# Fitting a minibinder to an Lrp/AsnC family transcriptional regulator

The site on this Lrp/AsnC family transcriptional regulator, from an unclassified Knoellia, posed a mixed chemical problem. Aromatic and aliphatic side chains lay among charged residues and loops with polar backbone groups. A binder had to cover the greasy surface without leaving those polar neighbours deprived of both water and a partner.

Target sequence, possibly a single domain of the protein: MAPDLRSDKTDDLILGSLSADGRRSFASIGLEVGLSTAAVKRRVDRLRRAGVITGFTVLIDQKRLGRPIEALVELHTDGVLGVDRLRRALGPIAEIVEAVTVTGDADTIVRLVAADTDRLEAAVQALRAIPSVRKTETNIVLSHLVTRSATAF

Starting minibinder, 78 residues: SARIERVRARLERQVARAIAEAGFTDDEVLPFIHFEVVGGRARSVKVNLLFNENTPESEALRARGSQLAADAFAELQR

Predicted structure:
């Protein structure tokens, strides 16, 4: 099915509305975007079935939750550690809020939140203990310049 | 994991049953069931429901869905 620019734009408006408030009714979204309740529901259901909408969550200020230190840790690995094995090794580290594989010099970037530098150091040491990890480079996040409603990397 | 998949399937049935028992039809509600799994372990289980209209009845069902999600999560922690 070829993309319909008007259809894609309408889906974007619906996604924007749900990103701002995931508890909105289909009727209320319809009033905003100029569609019937049924049409909104059909589009949302299609987006769910396609895996575009995967779920709903809260936005959390980690600093106010008592974890003010945020870091990006680059992992350099020296082997063919499969994504599944790395995923399992990362799972126990509570400070991790996101981990991604990347192109470029580092192999993986891990986003951590920690209550203090002792907790940050412990999390970094846990990363260094993963068998294939040969080097870590930790960058403390100073400012967030742009954050949009989805979970940011 | 096979355990997470069994709990997911049961939760899906429980949500569908709760929707029907509350008197909602397929045309009136859309369920979203999400398991966050990291390292083979469930870190959260969420049920969200979207409705044609938000009413006291839809809010009661939403609360029921949240309870079902909490129960499923608790089971996976044991």
């Amino acid at each position: 099915m070829a993309p319909d620019l008007r259809s894609d734009k309408t889906d974007d408006l619906i996604l924007g509305s749900l990103s701002a408030d995931g508890r909105r009714s289909f009727a209320s979204i319809g009033l905003e975007v100029g569609l019937s309740t049924a049409a909104v529901k059909r589009r949302v259901d299609r987006l769910r079935r396609a895996g575009v909408i995967t779920g709903f969550t809260v936005l959390i200020d980690q600093k106010r939750l008592g974890r003010p230190i945020e870091a990006l840790v680059e992992l350099h690995t020296d082997g063919v550690l499969g994504v599944d094995r790395l995923r399992r090794a990362l799972g126990p580290i509570a400070e991790i809020v996101e981990a991604v594989t990347v192109t470029g010099d580092a192999d993986t970037i891990v986003r951590l939140v920690a209550a203090d530098t002792d907790r940050l150091e412990a999390a970094v040491q846990a990363l260094r203990a993963i068998p294939s990890v040969r080097k870590t480079e930790t960058n403390i996040v100073l400012s967030h310049l742009v954050t949009r409603s989805a979970t940011a990397f | 994991s096979a355990r997470i998949e069994r709990v997911r399937a049961r939760l899906e049935r429980q949500v569908a049953r709760a929707i029907a028992e509350a008197g909602f039809t397929d045309d009136e509600v859309l369920p979203f069931i999400h398991f966050e799994v990291v390292g083979g372990r469930a870190r959260s289980v969420k049920v969200n429901l979207l409705f044609n209209e938000n009413t006291p009845e839809s809010e009661a069902l939403r609360a029921r869905g949240s309870q079902l999600a909490a129960d499923a999560f608790a089971e996976l922690q044991r």

All structures and outcomes here were computed, and none was measured.

In the starting model, the binder's first strand laid Leu30 and Phe32 against the target surface around Val44 and Arg48. Its second strand ran past target Phe56 and Phe26, while the following loop and second helix approached target Arg23. Each candidate carried one or more binder substitutions and was compared with the working design, the best sequence up to that point.

## 1. Glu59Asp

Predicted binding strength for the Glu59Asp candidate seemed level with that of the starting design. Glu59, in the binder's second helix, had formed a salt bridge with target Arg23. Aspartate kept the charge but, being a methylene shorter, only grazed the arginine. The intact bridge therefore seemed to be worth little in this setting. Glutamate stayed.

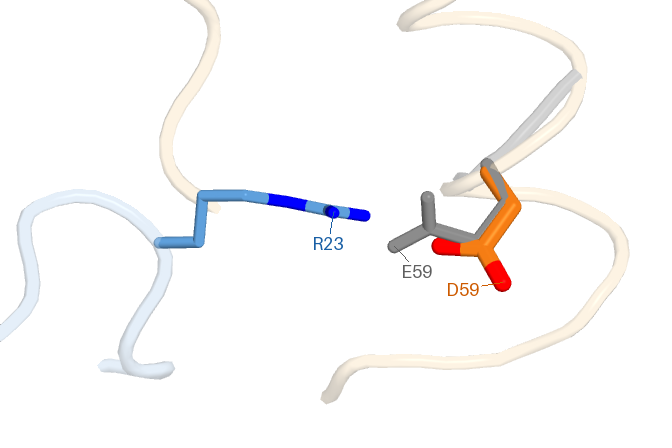
Glu59Asp beside target Arg23, with the old side chain in gray, the new one in orange and the target in blue. Dashes in these pictures mark polar contacts in a single prediction; the text counts only contacts that most of the models share.

## 2. Arg62Glu

The model indicated that Arg62Glu weakened the interface with the target. Arg62, also in the binder's second helix, had rested against target Arg23 despite their like charges. Reversing the charge looked attractive on paper, but glutamate found no lasting contact. Binder Glu59 also lost its salt bridge to that arginine, and binder Leu50 left target Leu18. The packing supplied by the original side chain may have outweighed its electrostatic cost, and the substitution was dropped.

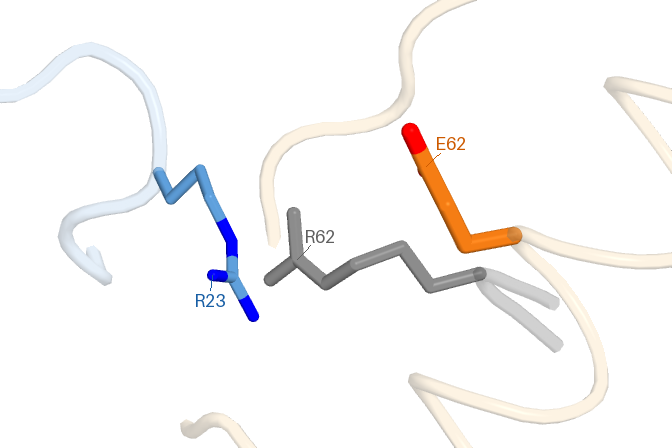
Arg62Glu with target Arg23.

## 3. Asn54Arg

Taken on its own, Asn54Arg appeared to disfavor predicted binding strongly. From the loop after the binder's second strand, Asn54 had hydrogen-bonded to the backbone of target Arg23 and leaned on target Ser25. With arginine there, the binder could not be placed reliably. A compact amide plausibly suited this close approach better than a long cation next to the target's Arg23 and Arg24. Asparagine was retained.

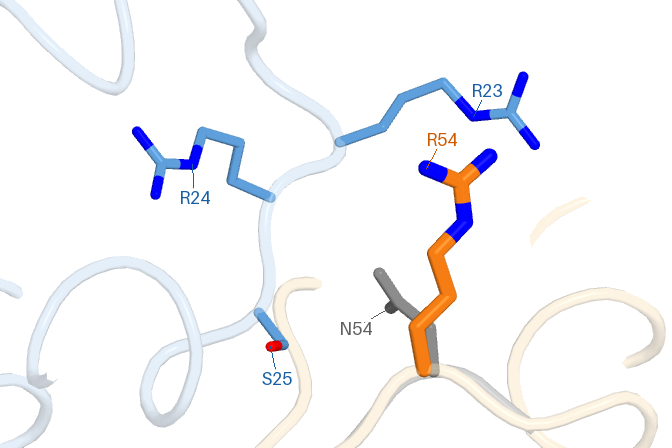
Asn54Arg with target Arg23, Arg24 and Ser25.

## 4. Leu30Ile

Computed binding strength for the Leu30Ile candidate seemed higher than for the working design. On the binder's first strand, leucine had lain against target Phe26, Val44, Asp45 and Arg48. Isoleucine kept these neighbours and added target Lys41, although the backbone of binder Pro31 lost its hydrogen bond to target Arg48.

Branching at the beta carbon suits a strand, and here it may also have fitted the face of the target helix more closely. Leu30Ile was carried forward.

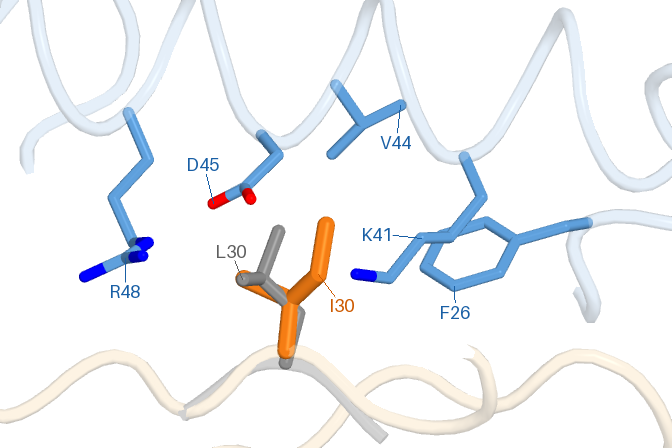
Leu30Ile among target Phe26, Lys41, Val44, Asp45 and Arg48.

## 5. Val29Ala/Phe51Met

According to the model, Val29Ala/Phe51Met greatly weakened the interface. Val29, on the binder's first strand, had only brushed target Lys41, while Phe51, on its second, had shared a main-chain hydrogen bond with target Phe26. The candidate had no dependable binding geometry. Both substitutions replaced good strand-forming residues and might have loosened the binder's sheet, but their effects could not be separated. Neither was kept.

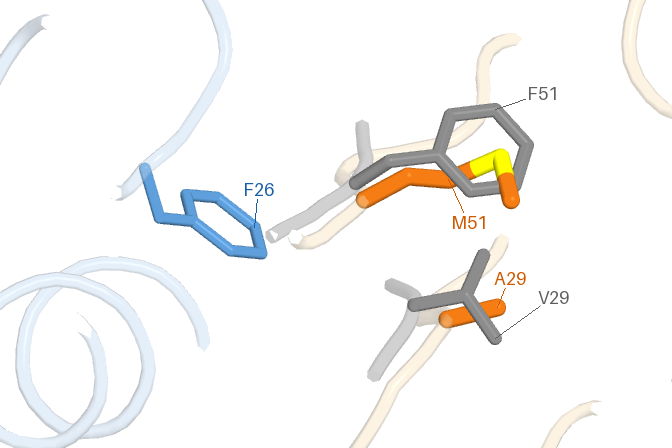
Val29Ala/Phe51Met laid onto the earlier design's pose, with target Phe26.

## 6. Phe32Met

By itself, Phe32Met appeared to disfavor binding heavily in the prediction. Phe32 had projected from the binder's first strand into a patch formed by target Val44, Arg48, Ile53 and Phe56. With methionine, the arrangement of the complex became uncertain. Hydrophobicity alone was apparently insufficient, and a flexible thioether probably could not replace the broad, rigid face of the ring. The working design kept phenylalanine.

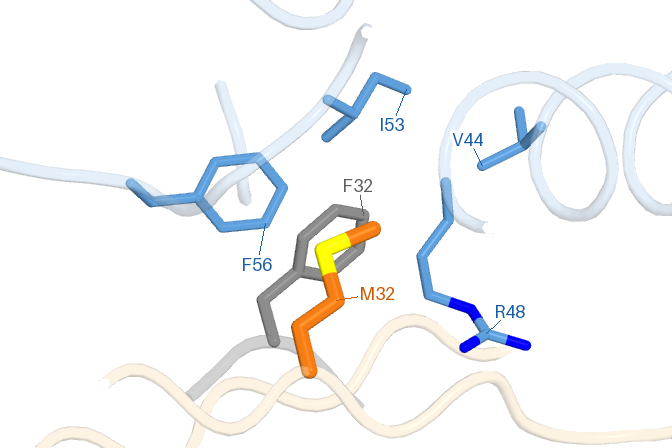
Phe32Met with target Val44, Arg48, Ile53 and Phe56.

## 7. Phe51Thr

Modelled binding strength for the Phe51Thr candidate seemed far lower than for the working design, and it was set aside. Binder Phe51 had bonded to target Phe26 through its backbone, which threonine could in principle also do, yet no convincing complex emerged. That contact did not explain the loss. Since threonine is comfortable in strands, the likelier inference was that the phenyl ring helped to support the binder's own structure.

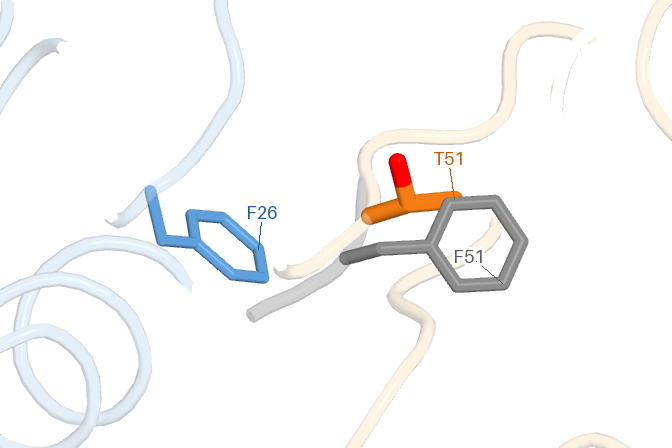
Phe51Thr beside target Phe26.

## 8. Arg43Leu/Arg62Trp

The model indicated that Arg43Leu/Arg62Trp strengthened the interface. Position 43, on the binder's second strand, made no persistent target contact with either side chain. At binder position 62, tryptophan still lay against target Arg23 but removed the clash of like charges, and an indole is a good partner for a guanidinium group.

Nearby, binder Asn48 gained a hydrogen bond to the backbone of target Gly22, and binder Leu50 exchanged target Phe56 for Arg23. The contacts made tryptophan the more obvious explanation, but neither substitution was tested alone. Both entered the working design.

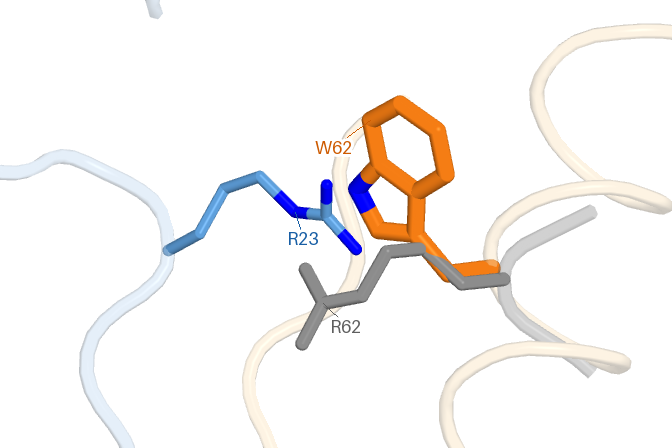
Arg62Trp with target Arg23.

## 9. Lys46Thr

Taken alone, Lys46Thr appeared to favor predicted binding. Lys46, on the binder's second strand, had rested on target Thr57, whereas threonine made only glancing contact with target Phe56. The contacts gave no clear reason for the gain. A short, beta-branched residue might have steadied the strand, or shedding a positive charge might have helped near an arginine-rich site. Thr46 was carried forward.

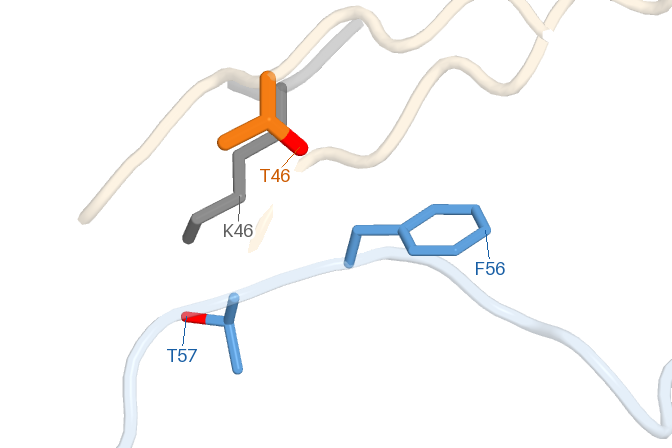
Lys46Thr with target Phe56 and Thr57.

## 10. Glu59Asp

Expected binding strength for Glu59Asp, now made in the updated sequence, seemed level with that of the working design. This time the shorter side chain preserved the salt bridge from the binder's second helix to target Arg23. Aspartate had thus made little difference whether the bridge survived or not, which suggested that the exact reach of this acid mattered little. Glutamate again remained.

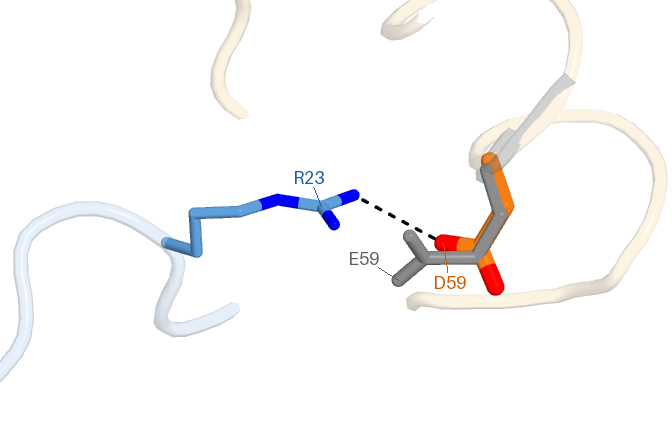
Glu59Asp with target Arg23.

## 11. Phe32Tyr

In the model, Phe32Tyr severely weakened the interface. The binder's phenyl ring had sat among target Val44, Arg48, Ile53 and Phe56, and adding a hydroxyl left no trustworthy docked arrangement. That group may have lacked room, or a hydrogen-bonding partner to repay its desolvation. Together with the methionine result, this pointed to a patch selective for both shape and nonpolar character. Tyrosine was not adopted.

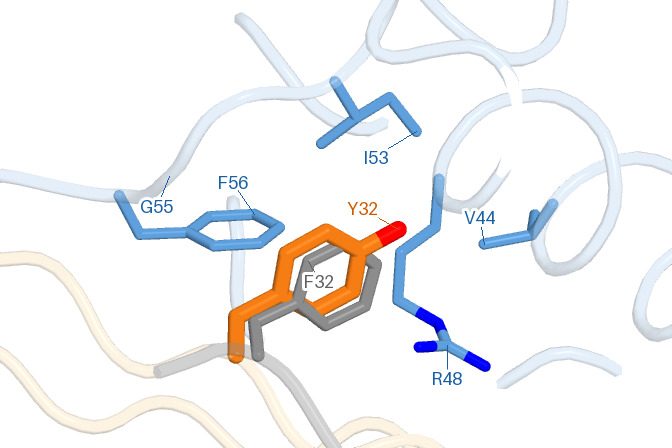
Phe32Tyr with target Val44, Arg48, Ile53, Gly55 and Phe56.

## 12. Asn48Leu

On its own, Asn48Leu appeared to disfavor modelled binding strongly. Asn48, on the binder's second strand, had both touched target Phe56 and hydrogen-bonded to the backbone of target Gly22. Leucine, similar in size, kept the aromatic contact but could not make the bond, and binder Leu50 also lost contact with target Arg23. The amide probably helped hold the strand against the target loop, and it was retained.

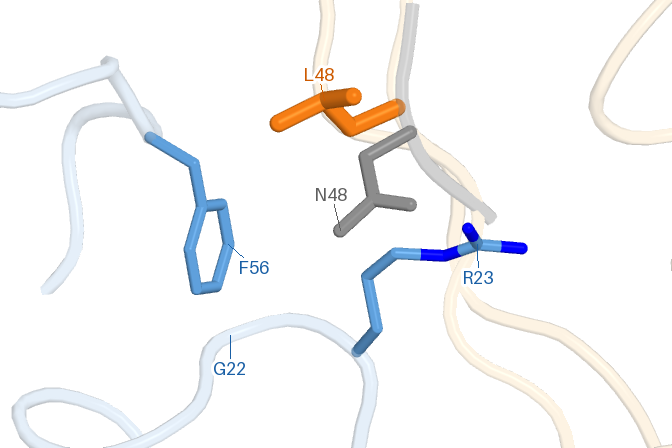
Asn48Leu with target Gly22, Arg23 and Phe56.

## 13. Leu50Met

Predicted binding strength for the Leu50Met candidate seemed much lower than for the working design. From the binder's second strand, Leu50 had nestled against target Leu18, Arg23 and Phe26. Methionine kept target Leu18 and Phe26 but reached Phe56 in place of Arg23, and the bond from binder Asn48 to target Gly22 disappeared. The longer, unbranched chain may have seated the strand differently at its neighbour's expense. Leucine stayed.

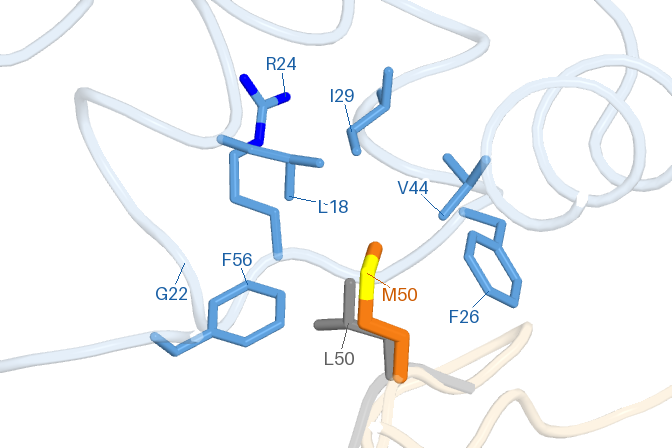
Leu50Met among target Leu18, Gly22, Arg24, Phe26, Ile29, Val44 and Phe56.

## 14. Ala42Val/Leu43Glu

The model suggested that Ala42Val/Leu43Glu left the interface about as strong as before. Neither of these positions on the binder's second strand had engaged the target consistently. Valine still did not, and glutamate merely skimmed target Gly91. Lying at the margin probably allowed the pair to absorb changes in bulk and charge, although opposing effects could have cancelled. The working design was unchanged.

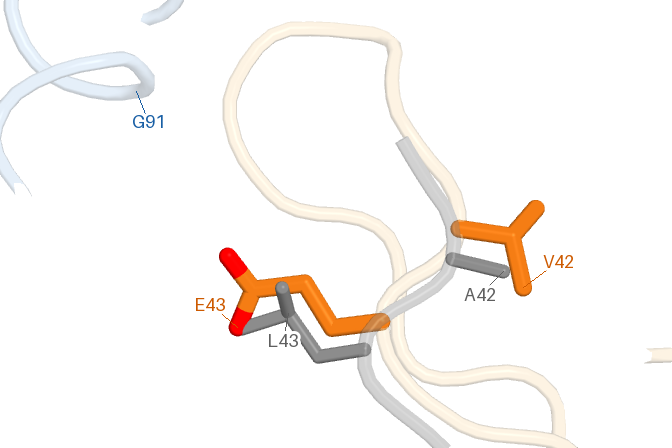
Ala42Val/Leu43Glu with target Gly91.

## 15. Asn52Leu

Considered alone, Asn52Leu appeared to disfavor computed binding. Asn52, just past the binder's second strand, had made a main-chain hydrogen bond with target Ala27 and touched target Thr37. Leucine preserved both, adding a main-chain bond with target Phe26 and contact with target Lys41.

These richer contacts did not explain the poorer outcome. Asparagine may have suited the loop's conformation or solvent exposure better, and it was kept.

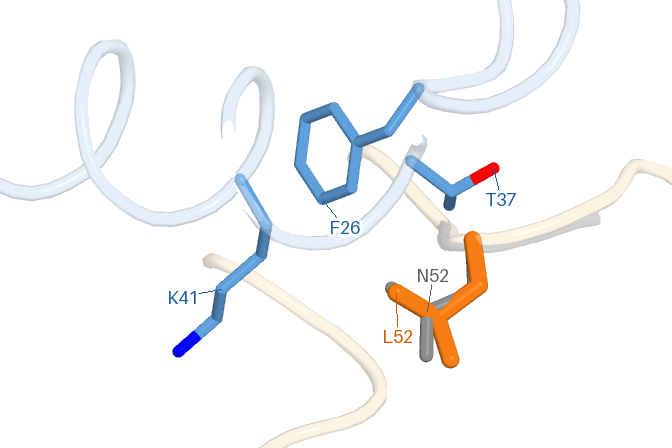
Asn52Leu with target Phe26, Thr37 and Lys41.

## 16. Phe51Trp

The model indicated that Phe51Trp sharply weakened the interface. Where phenylalanine had allowed the binder's second strand to bond with the backbone of target Phe26, tryptophan left the binder without a reliable position on the target. Aromatic character was thus not enough. As the smaller threonine had also fared very badly, the position seemed to need a particular size and shape, perhaps for packing within the binder. The candidate was discarded.

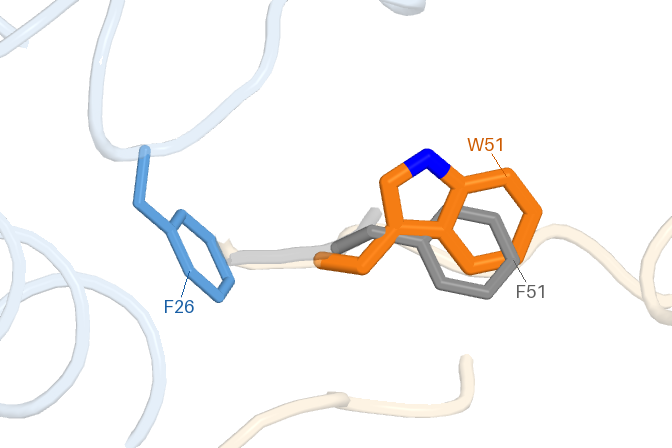
Phe51Trp beside target Phe26.

## 17. Thr46Gln/Phe51Leu

Computed binding strength for the Thr46Gln/Phe51Leu candidate seemed far below that of the working design. Little changed at the two second-strand positions themselves: glutamine grazed target Phe56 as threonine had, and leucine kept the main-chain bond with target Phe26. Elsewhere, binder Phe32 lost target Val44, binder Asn48 lost its bond to target Gly22, and binder Leu50 moved from target Arg23 back to Phe56.

This looked like a shift in how the whole sheet sat. Earlier results cast suspicion on Phe51Leu, but Thr46Gln could also have contributed. Neither was kept.

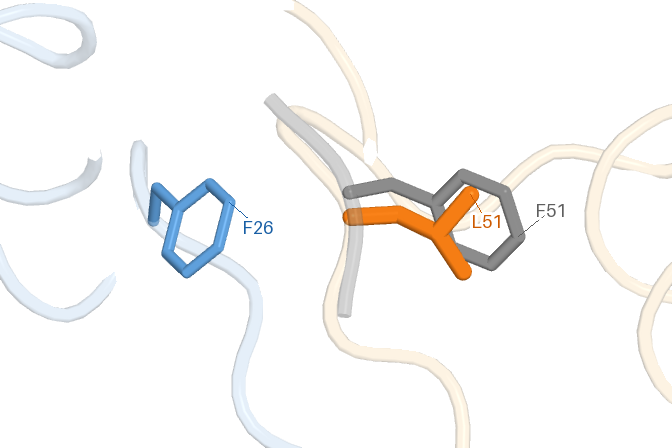
Phe51Leu beside target Phe26.

## The final design and what this target wants

The best design overall was Leu30Ile/Arg43Leu/Lys46Thr/Arg62Trp, reached with candidate 9. It was predicted to bind far better than the starting sequence, and its interface was modelled with confidence.

Final sequence: SARIERVRARLERQVARAIAEAGFTDDEVIPFIHFEVVGGRALSVTVNLLFNENTPESEALWARGSQLAADAFAELQR

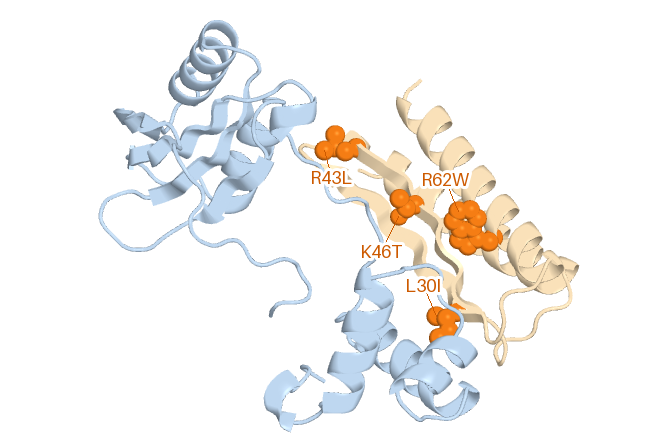
The whole final complex, with the target in pale blue, the binder in pale orange and the side chains that differ from the start as orange spheres.

The predictions favored closely fitted nonpolar side chains on the binder's strands: isoleucine at 30 against the target helix bearing Lys41 and Val44, phenylalanine at 32 beside target Ile53 and Phe56, and leucine at 50 against target Leu18, Arg23 and Phe26. They also favored phenylalanine at binder position 51, even though it met the target through its backbone.

Around that core, they favored asparagines at binder positions 48 and 54, bonded to the backbone of target Gly22 and Arg23, along with asparagine at 52 and threonine at 46 in the binder. Facing target Arg23, either acid served at binder position 59, and the best design carried tryptophan at 62, whose benefit was seen only together with Leu43. Binder positions 42 and 43 seemed tolerant. The final model also had hydrogen bonds from the backbone of binder Asp26 to target Lys41 and from binder His34 to the backbone of target Thr54, with binder Val38 against target Gly91, but those positions were never varied.

The changes to avoid in the binder, on these predictions, were leucine in place of the amides at 48 and 52, arginine at 54 and glutamate at 62. Seemingly mild exchanges deserved equal caution, since methionine at 32 or 50, tyrosine at 32 and tryptophan at 51 each brought a large loss in predicted binding.